A methionine sits on a helix at the surface of this target, a WGR domain-containing protein from Vibrio. Charged side chains line the same helix, and neighbouring strands complete the site.

Target sequence: MPRSDLDGLDISTIKFKMYHCNDNGSNKLWGYTCLGADTLVVYGAKGQKLNFYRKTHQSELLARNYIDKKVKEKMKKQYQFTQINCFSKNELRFATP

Starting antibody Fv: VH: QVQLVQSGAEVKKPGASVKVSCKAFGYTFTSNLIHWVRQAPGQGLEWVGWIFSSDDWTNYAQKFQGRVTMTRDTSISTAYMELSRLRSDDTAVYYCARQELLGLGGFIWGQGTMVTVSS VL: DIQMTQSPSSVSASVGDRVTIACRASESVLSAVNWYQQRPGKAPQLLIYAASFLASGVPSRFSGSGSGTDFTLTINSLQPEDFATYYCQQEYNFRYTFGGGTKLEIK

Backbone model:
């Protein structure tokens, strides 16, 4: 697990804006938050541990533009806003090198 | 701090069209939904539709499909709503409202534009 | 479009009373419901987002609850400035619909 994924974060206090898609028989979840120049993303199947990743951009503006594009993509794939949620470490699956 | 300022009141005859503008001041927004919501005198709020702030992607309430056109001019941070084939029950205050895609929820509202449709 | 049915349409109450306003969606919107307060002649103002979160600056006497199809706004210990009209709104499918409103009047 890359050390930078959680470096300086208390993940349990971070609010994710969550979306879901259920138009093909599967309950897919996707959620995000922006922290300065970082974008934090969770995704996966409902009822399972969600994958987490953190991407650092060259600026806060670039991070916002990245996530705006992703939200627009999810809207076009008929993802729907569901809730705002926080996660414990036990609910998340972190990327391996 | 974002502020939305709308064009002034309009009086129209049945069958005409109206175009209301909504200019954003303050921080420049890059990706927002600009909503239009109307309220007839003494009545509740009715969502008309939205336009994406950075392109021509629109979404209209079924009731207004075919009569409403939403456009934008990003060079002057302005969104427009045009409603055609007006009838007397289109008399209402028309609000624009901004929704940040990255925000946690809710709208920031303009002051409203009264549109009166009468013979 | 998803229908939002709000009840009651009006309420008469006194300062200090507790008021509960209900909103029902025609299909599940999970927690994607906002509540607005509108004073006469003014634009609506956000009170509650995502069913239960207070907007910035909103007094703690306001609370929201519910998920799925049934939602409530509760105002504890009414104040003179709370006499206004209240609207629920769903944003679940990016096709936003409002409830019919609840007018809160002085008894």
């Amino acid at each position: 697990m890359p050390r930078s994924d959680l470096d300086g974060l208390d993940i349990s206090t971070i609010k994710f804006k969550m979306y879901h898609c259920n138009d093909n028989g599967s309950n897919k979840l996707w959620g995000y938050t922006c922290l300065g120049a970082d974008t934090l993303v969770v995704y996966g199947a409902k009822g399972q541990k969600l994958n987490f990743y953190r991407k650092t951009h060259q600026s806060e503006l670039l991070a916002r533009n990245y996530i705006d594009k992703k939200v627009k993509e999810k809207m076009k794939k008929q993802y729907q806003f569901t809730q705002i949620n926080c996660f414990s470490k036990n609910e998340l699956r972190f990327a391996t090198p | 701090q974002v502020q939305l300022v709308q064009s002034g009141a309009e009086v129209k005859k049945p069958g005409a069209s109206v175009k209301v503008s909504c200019k954003a001041f303050g921080y420049t927004f890059t990706s927002n939904l600009i909503h239009w919501v109307r309220q007839a005198p003494g009545q509740g709020l009715e969502w008309v539709g939205w336009i994406f702030s950075s392109d021509d992607w629109t979404n209209y309430a079924q009731k207004f499909q075919g009569r409403v056109t939403m456009t934008r001019d990003t060079s002057i941070s302005t969104a427009y709503m045009e409603l055609s084939r007006l009838r007397s029950d289109d008399t209402a205050v028309y609000y624009c409202a901004r929704q940040e895609l990255l925000g946690l929820g809710g709208f920031i509202w303009g002051q409203g534009t009264m549109v009166t449709v009468s013979s | 479009d998803i229908q939002m049915t709000q009840s009651p349409s009006s309420v008469s109450a006194s300062v200090g009373d507790r008021v509960t306003i209900a909103c029902r969606a025609s299909e599940s919107v999970l927690s994607a419901v906002n509540w607005y307060q509108q004073r006469p002649g003014k634009a609506p103002q956000l009170l509650i987002y995502a069913a239960s979160f207070l907007a910035s600056g909103v007094p703690s006497r306001f609370s929201g609850s519910g998920s799925g199809t049934d939602f409530t706004l509760t105002i504890n210990s009414l104040q003179p400035e709370d006499f206004a009209t209240y609207y629920c709104q769903q944003e679940y499918n990016f096709r936003y619909t409002f409830g019919g409103g609840t007018k809160l009047e002085i008894k």

Binder residues carry H: or L: for the heavy or light chain and are numbered sequentially along each chain; target residues have no prefix. At the start, the heavy chain covers that methionine, Met75, along with Asp68 and Lys72, while the light chain lies mainly along the strand from Gln80 to Ile84. Each variant is compared with its parent, the best design so far. Every gain, loss or tie, like every structure, is computed rather than measured.

## Variant 1: H:Asp55

Per the model, binding after H:D55L moves downward relative to the parent. In CDR-H2, aspartate forms a salt bridge with Lys72, whereas leucine only rests against Lys72 and Asp68. A nonpolar contact is probably a poor exchange for charge pairing here, and aspartate stays.

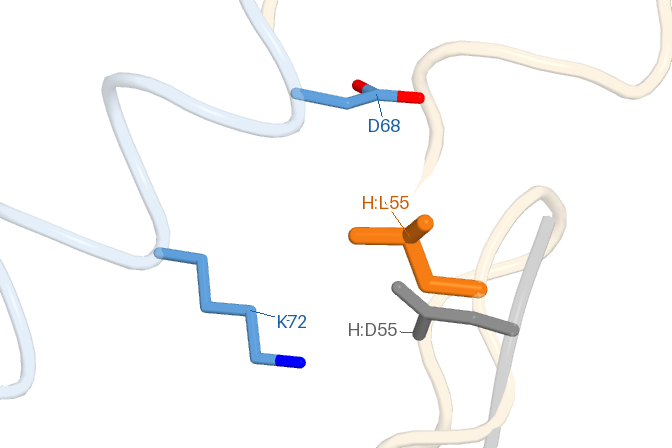
H:D55L beside Asp68 and Lys72, with the old side chain gray, the new one orange and target residues blue. Each close-up shows one of several predicted models, with close polar atoms joined by dashes; only those that persist from model to model count as bonds in the text.

## Variant 2: H:Phe52

When H:F52W is introduced, the predicted complex is tighter. Phenylalanine in this CDR-H2 position touches only Lys72. Tryptophan spans Asp68, Val71, Lys72 and Met75 and hydrogen-bonds to Asp68, while nearby H:Ser54 gains hydrogen bonds to Asp68 and Lys72. The indole, a broad ring with an NH donor, seems suited to this partly nonpolar, partly charged surface. This variant becomes the parent.

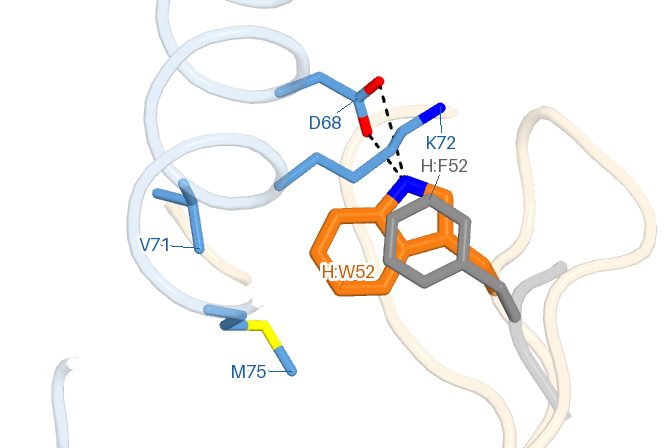
H:F52W with Asp68, Val71, Lys72 and Met75.

## Variant 3: H:Ser31

With H:S31A in place, the antibody is predicted to outbind its parent. This CDR-H1 serine hydrogen-bonds to the Arg64 backbone; alanine instead nestles against Arg64 and Asp68, bonding to Asp68 through its own backbone. Arg64 also gains a hydrogen bond with the H:Thr30 backbone and a salt bridge with H:Glu100. These plausibly outweigh its new proximity to the positive H:Arg98 and the loss of L:Tyr92's contact with His20. The mutation is kept.

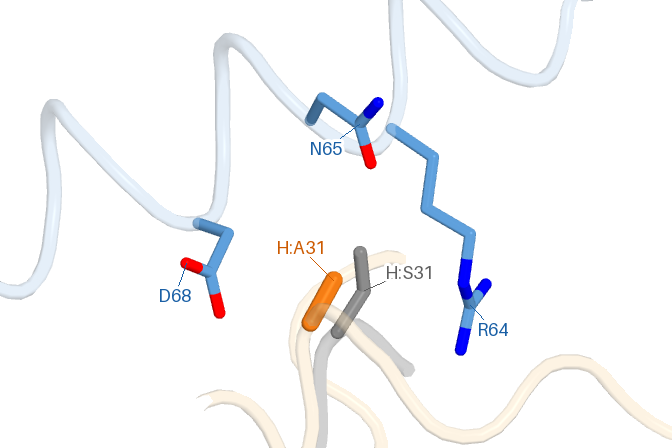
H:S31A with Arg64, Asn65 and Asp68.

## Variant 4: H:Glu100

With H:E100D, computed binding holds steady. The shorter acid in CDR-H3 still forms the salt bridge with Arg64, suggesting that either length serves. The parent keeps glutamate.

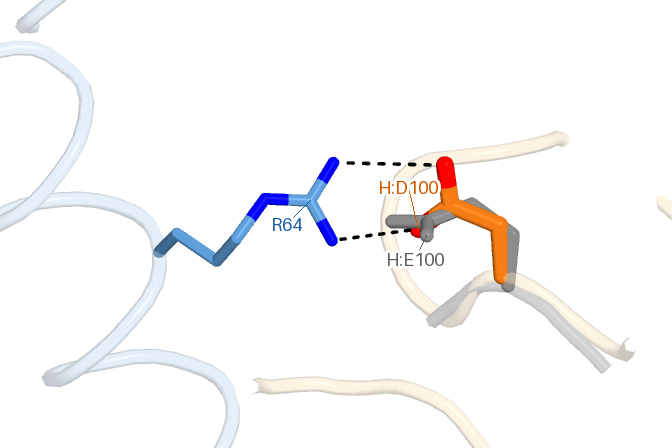
H:E100D beside Arg64.

## Variant 5: H:Asn32, H:Trp57, L:Leu30, L:Glu91

Given H:N32F/H:W57F/L:L30I/L:E91M, the variant is expected to fall far short of the parent in binding. H:Phe57 still covers Lys72, Met75 and Lys76, L:Ile30 keeps Thr82 and adds Gln83, and L:Met91 stays on Phe81. H:Phe32 loses asparagine's faint contact with Arg64 and Asp68, and its neighbours H:Thr30 and H:Ala31 lose contacts with Arg64. A disturbed CDR-H1 may be responsible, but no single mutation can be blamed, and none is kept.

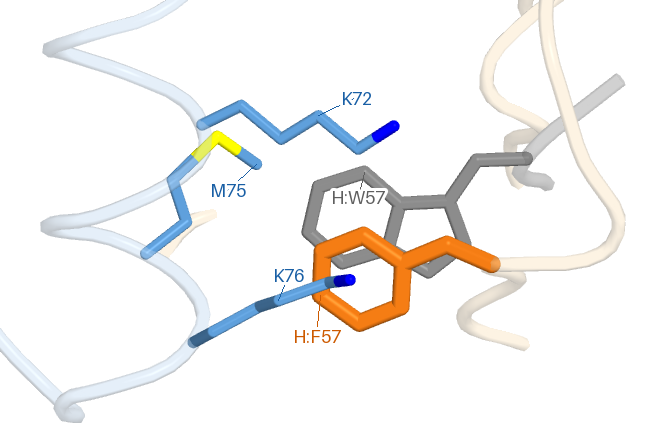
H:W57F with Lys72, Met75 and Lys76.

## Variant 6: L:Phe53

Per the model, binding after L:F53W moves neither up nor down. Either ring in CDR-L2 lies against Lys15 and Ile84. L:Tyr92 regains its contact with His20 without evident benefit, and the parent is unchanged.

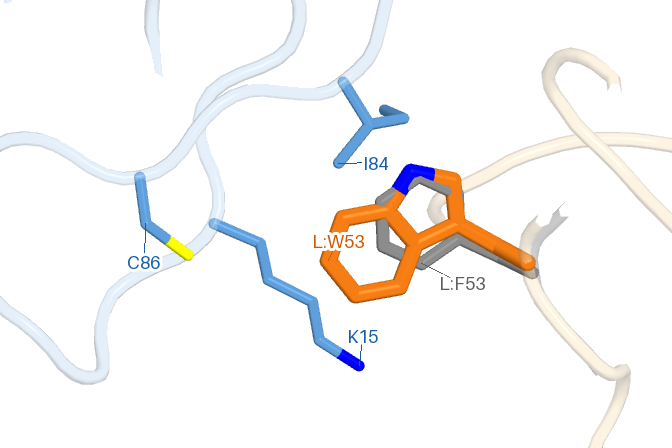
L:F53W with Lys15, Ile84 and Cys86.

## Variant 7: H:Asn32, H:Trp52, H:Asp56, L:Asn93

When H:N32D/H:W52R/H:D56P/L:N93S is introduced, the modelled complex is much weaker. H:Arg52 forms a salt bridge with Asp68, but gives up tryptophan's packing against Val71 and Met75 and brings positive charge near Lys72. H:Ala31 also loses contacts with the helix. The other mutated positions have little or no target contact before or after, which makes arginine a suspect, although proline could also distort CDR-H2. The set is discarded.

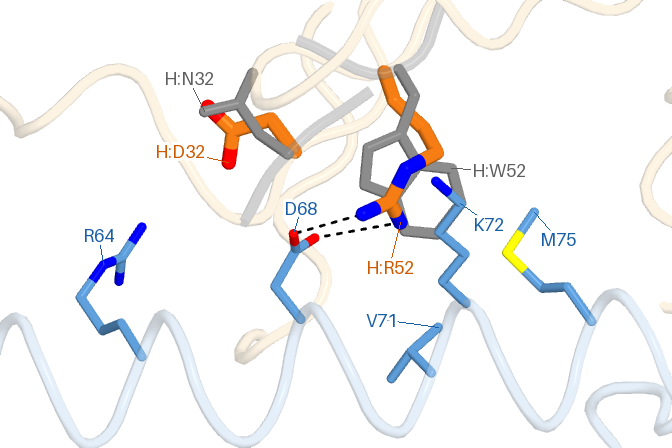
H:W52R and H:N32D with Arg64, Asp68, Val71, Lys72 and Met75.

## Variant 8: L:Tyr49

With L:Y49N in place, the antibody appears to match its parent in predicted binding. This framework tyrosine leans on Ile84, which asparagine only grazes. That contact may be dispensable, or offset by new ones between H:Thr30 and Asp68 and between L:Tyr92 and His20. Tyrosine stays.

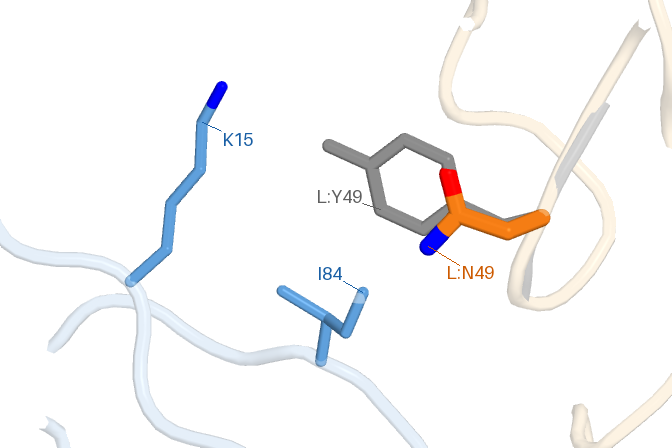
L:Y49N with Lys15 and Ile84.

## Variant 9: H:Trp52

With H:W52N, predicted binding weakens sharply. The model cannot place this variant reliably, so its contacts are unknown. Asparagine can donate a hydrogen bond but lacks the indole's breadth, suggesting that coverage of the helix from Asp68 to Met75 matters. Tryptophan is retained.

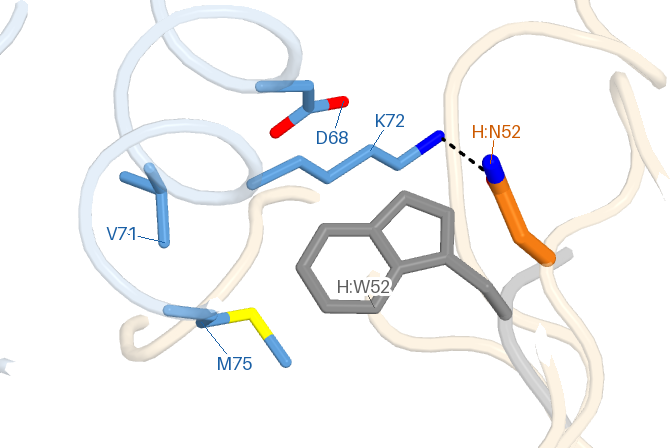
H:W52N with Asp68, Val71, Lys72 and Met75.

## Variant 10: L:Ala50

Given L:A50H, the variant is expected to bind less well than the parent. Alanine in CDR-L2 touches Ile84; histidine adds Phe81, Gln83 and a hydrogen bond to the Ile84 backbone. However, L:Ser31 leaves Gln83, and L:Ala32 loses its backbone hydrogen bond with Thr82. The added bulk may nudge CDR-L1 away from the strand, and alanine stays.

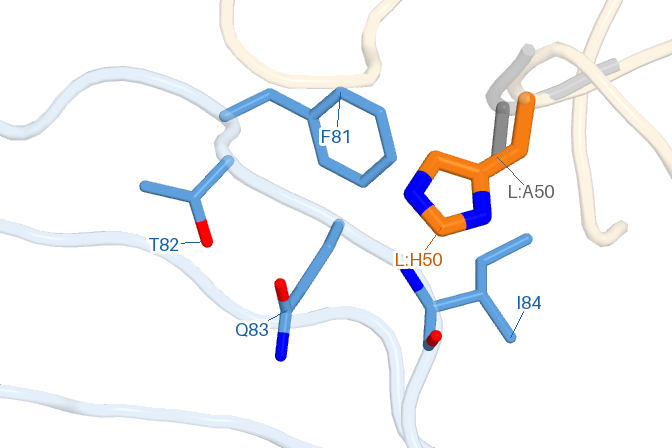
L:A50H with Phe81, Thr82, Gln83 and Ile84.

## Variant 11: L:Ala32

Per the model, binding after L:A32Q drops steeply. Glutamine still touches Phe81 and hydrogen-bonds to its backbone, but both this position and L:Ser31 lose their main-chain pairing with Thr82. L:Ser31 also leaves Gln83, and L:Glu91 leaves Phe81. A small side chain probably lets the backbones approach closely enough to pair. The mutation is dropped.

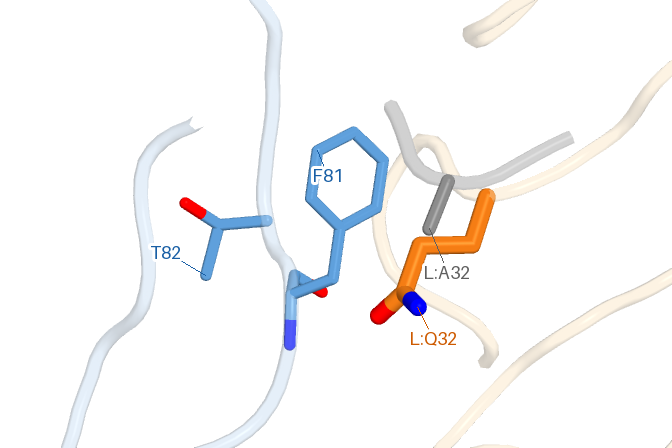
L:A32Q with Phe81 and Thr82.

## Variant 12: H:Gly103, L:Leu30, L:Phe53, L:Phe94

When H:G103A/L:L30Y/L:F53Y/L:F94V is introduced, the computed complex is tighter. L:Tyr30 keeps leucine's contact with Thr82 and adds a hydrogen bond to His20. H:Ala103 preserves the backbone bond to Lys17, and L:Tyr53 remains on Lys15 and Ile84. Packing also appears between H:Asp55 and Lys72 and between H:Leu104 and Lys17.

Against this, L:Val94 loses Tyr19 and only brushes Met75, and L:Tyr92 loses its backbone bond with Phe81. The His20 bond may help, but the credit belongs to the whole set, which is carried forward.

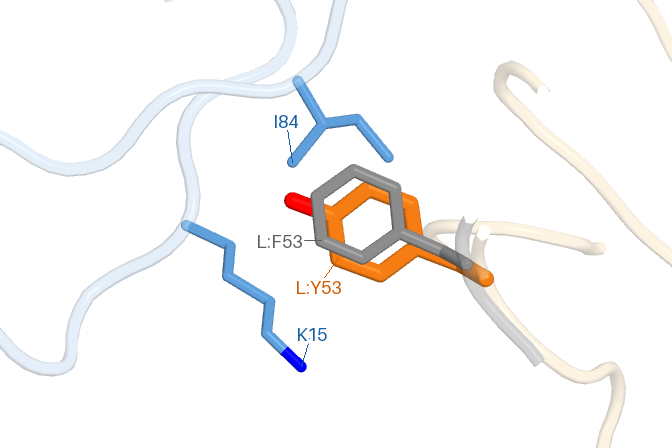
L:F53Y with Lys15 and Ile84.

## Variant 13: H:Leu104

With H:L104Q in place, the antibody is predicted to match its new parent. Leucine in CDR-H3 sits against Lys15, Lys17 and Ile84, which glutamine scarcely reaches. This packing seems to contribute little, and the parent stands.

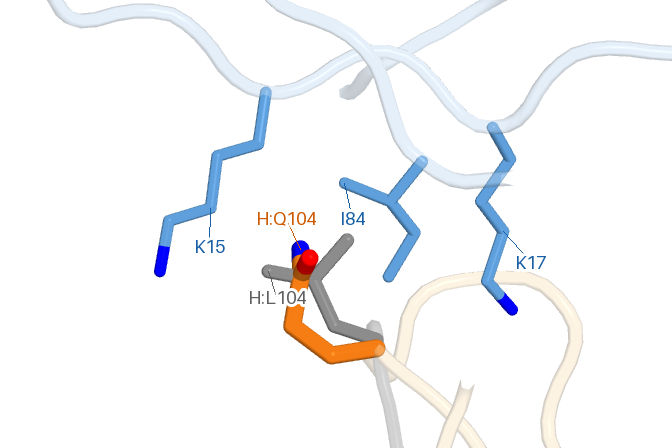
H:L104Q with Lys15, Lys17 and Ile84.

## Variant 14: H:Glu100 revisited

With H:E100D on this parent, modelled binding again holds steady. Both acids pair with Arg64, which likely explains the tie. Glutamate stays.

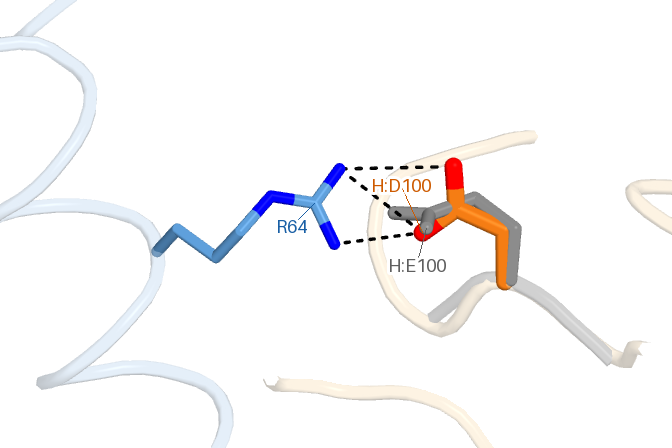
H:E100D next to Arg64.

## Variant 15: H:Trp50, H:Trp52, H:Leu104, L:Ala32

Given H:W50I/H:W52L/H:L104F/L:A32L, the variant is expected to bind far more weakly than the parent. No dependable arrangement of the complex emerges, so only the old contacts offer clues. H:Trp50 merely skims Met75, and H:Leu104 has tolerated replacement. Removing H:Trp52 from the helix and enlarging L:Ala32 beside Thr82 both echo earlier losses, though neither is isolated here. None of these mutations is kept.

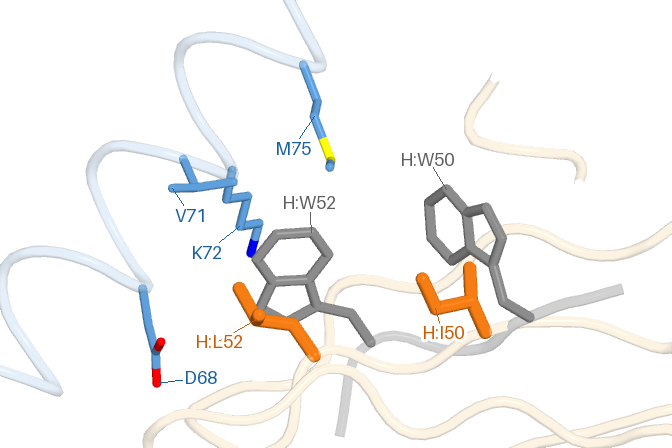
H:W52L and H:W50I with Asp68, Val71, Lys72 and Met75.

## Variant 16: H:Leu104 revisited

Per the model, binding after H:L104Y stays level. Tyrosine keeps leucine's packing and adds hydrogen bonds to Thr33 and the Lys15 backbone. L:Tyr49 also bonds to Lys15, while H:Thr28 leaves Arg64. The new bonds may only repay the cost of stripping water from their partners. Leucine remains.

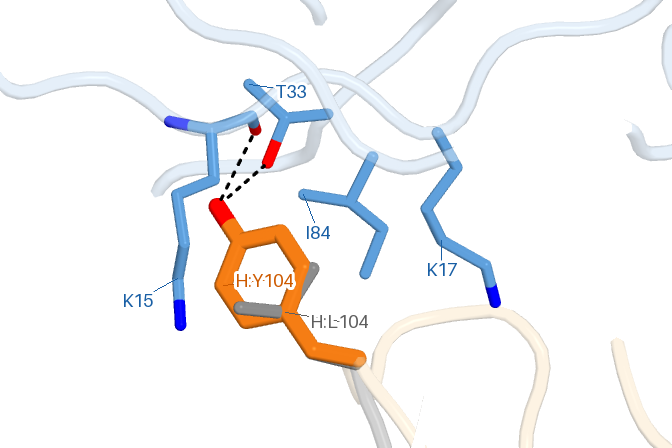
H:L104Y with Lys15, Lys17, Thr33 and Ile84.

## Variant 17: H:Thr30, H:Arg98, H:Leu104, L:Tyr92

When H:T30I/H:R98H/H:L104Y/L:Y92G is introduced, predicted affinity is essentially no different. H:Ile30 keeps the backbone bond to Arg64 but trades a hydrogen bond to Asn65 for packing along the helix. H:His98 removes a like-charge approach to Arg64, and H:Tyr104 repeats its bonds to Lys15 and Thr33. L:Gly92 gives up tyrosine's hydrogen bonds to Gln80 and its packing on the strand. Gains and losses may cancel, or each may be small. The parent is retained.

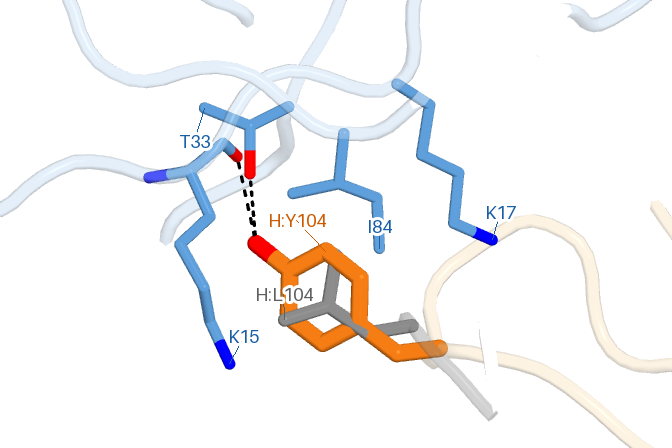
H:L104Y in this combination, with Lys15, Lys17, Thr33 and Ile84.

## What the target wants

The best design is variant 12, which carries H:S31A/H:F52W/H:G103A/L:L30Y/L:F53Y/L:F94V. It is predicted to bind far better than the start, with a confidently modelled interface.

Final sequence: VH: QVQLVQSGAEVKKPGASVKVSCKAFGYTFTANLIHWVRQAPGQGLEWVGWIWSSDDWTNYAQKFQGRVTMTRDTSISTAYMELSRLRSDDTAVYYCARQELLALGGFIWGQGTMVTVSS VL: DIQMTQSPSSVSASVGDRVTIACRASESVYSAVNWYQQRPGKAPQLLIYAASYLASGVPSRFSGSGSGTDFTLTINSLQPEDFATYYCQQEYNVRYTFGGGTKLEIK

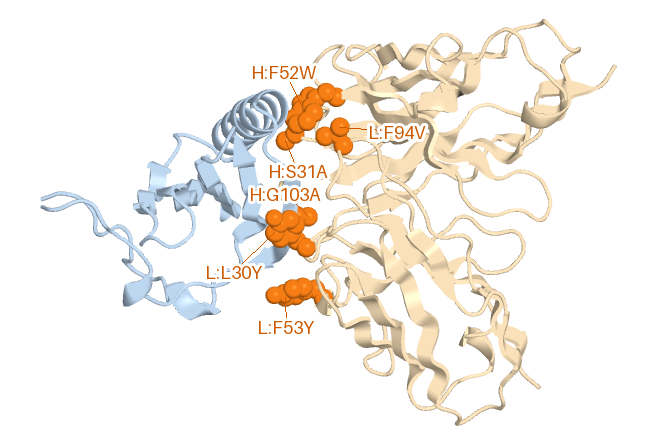
The final complex, with the target pale blue, the binder pale orange and side chains that differ from the start as orange spheres.

On the helix, the predictions favor tryptophan at H:52, covering Val71, Lys72 and Met75 while hydrogen-bonding to Asp68. They also favor aspartate at H:55 opposite Lys72 and alanine at H:31 beside Arg64 and Asp68. Either acid at H:100 pairs with Arg64.

Along the strand, they favor small side chains at L:32 and L:50, apparently to preserve backbone pairing with Thr82. Tyrosine at L:30 reaches His20, though it is supported only as part of a set. Around Lys15 and Ile84, positions H:104, L:49 and L:53 accept the single replacements tried without predicted gain.

The predictions argue against replacing H:Trp52 with a smaller or positive residue, trading the Lys72 salt bridge for nonpolar contact, or adding bulk where CDR-L1 meets the strand, even when that bulk makes new contacts.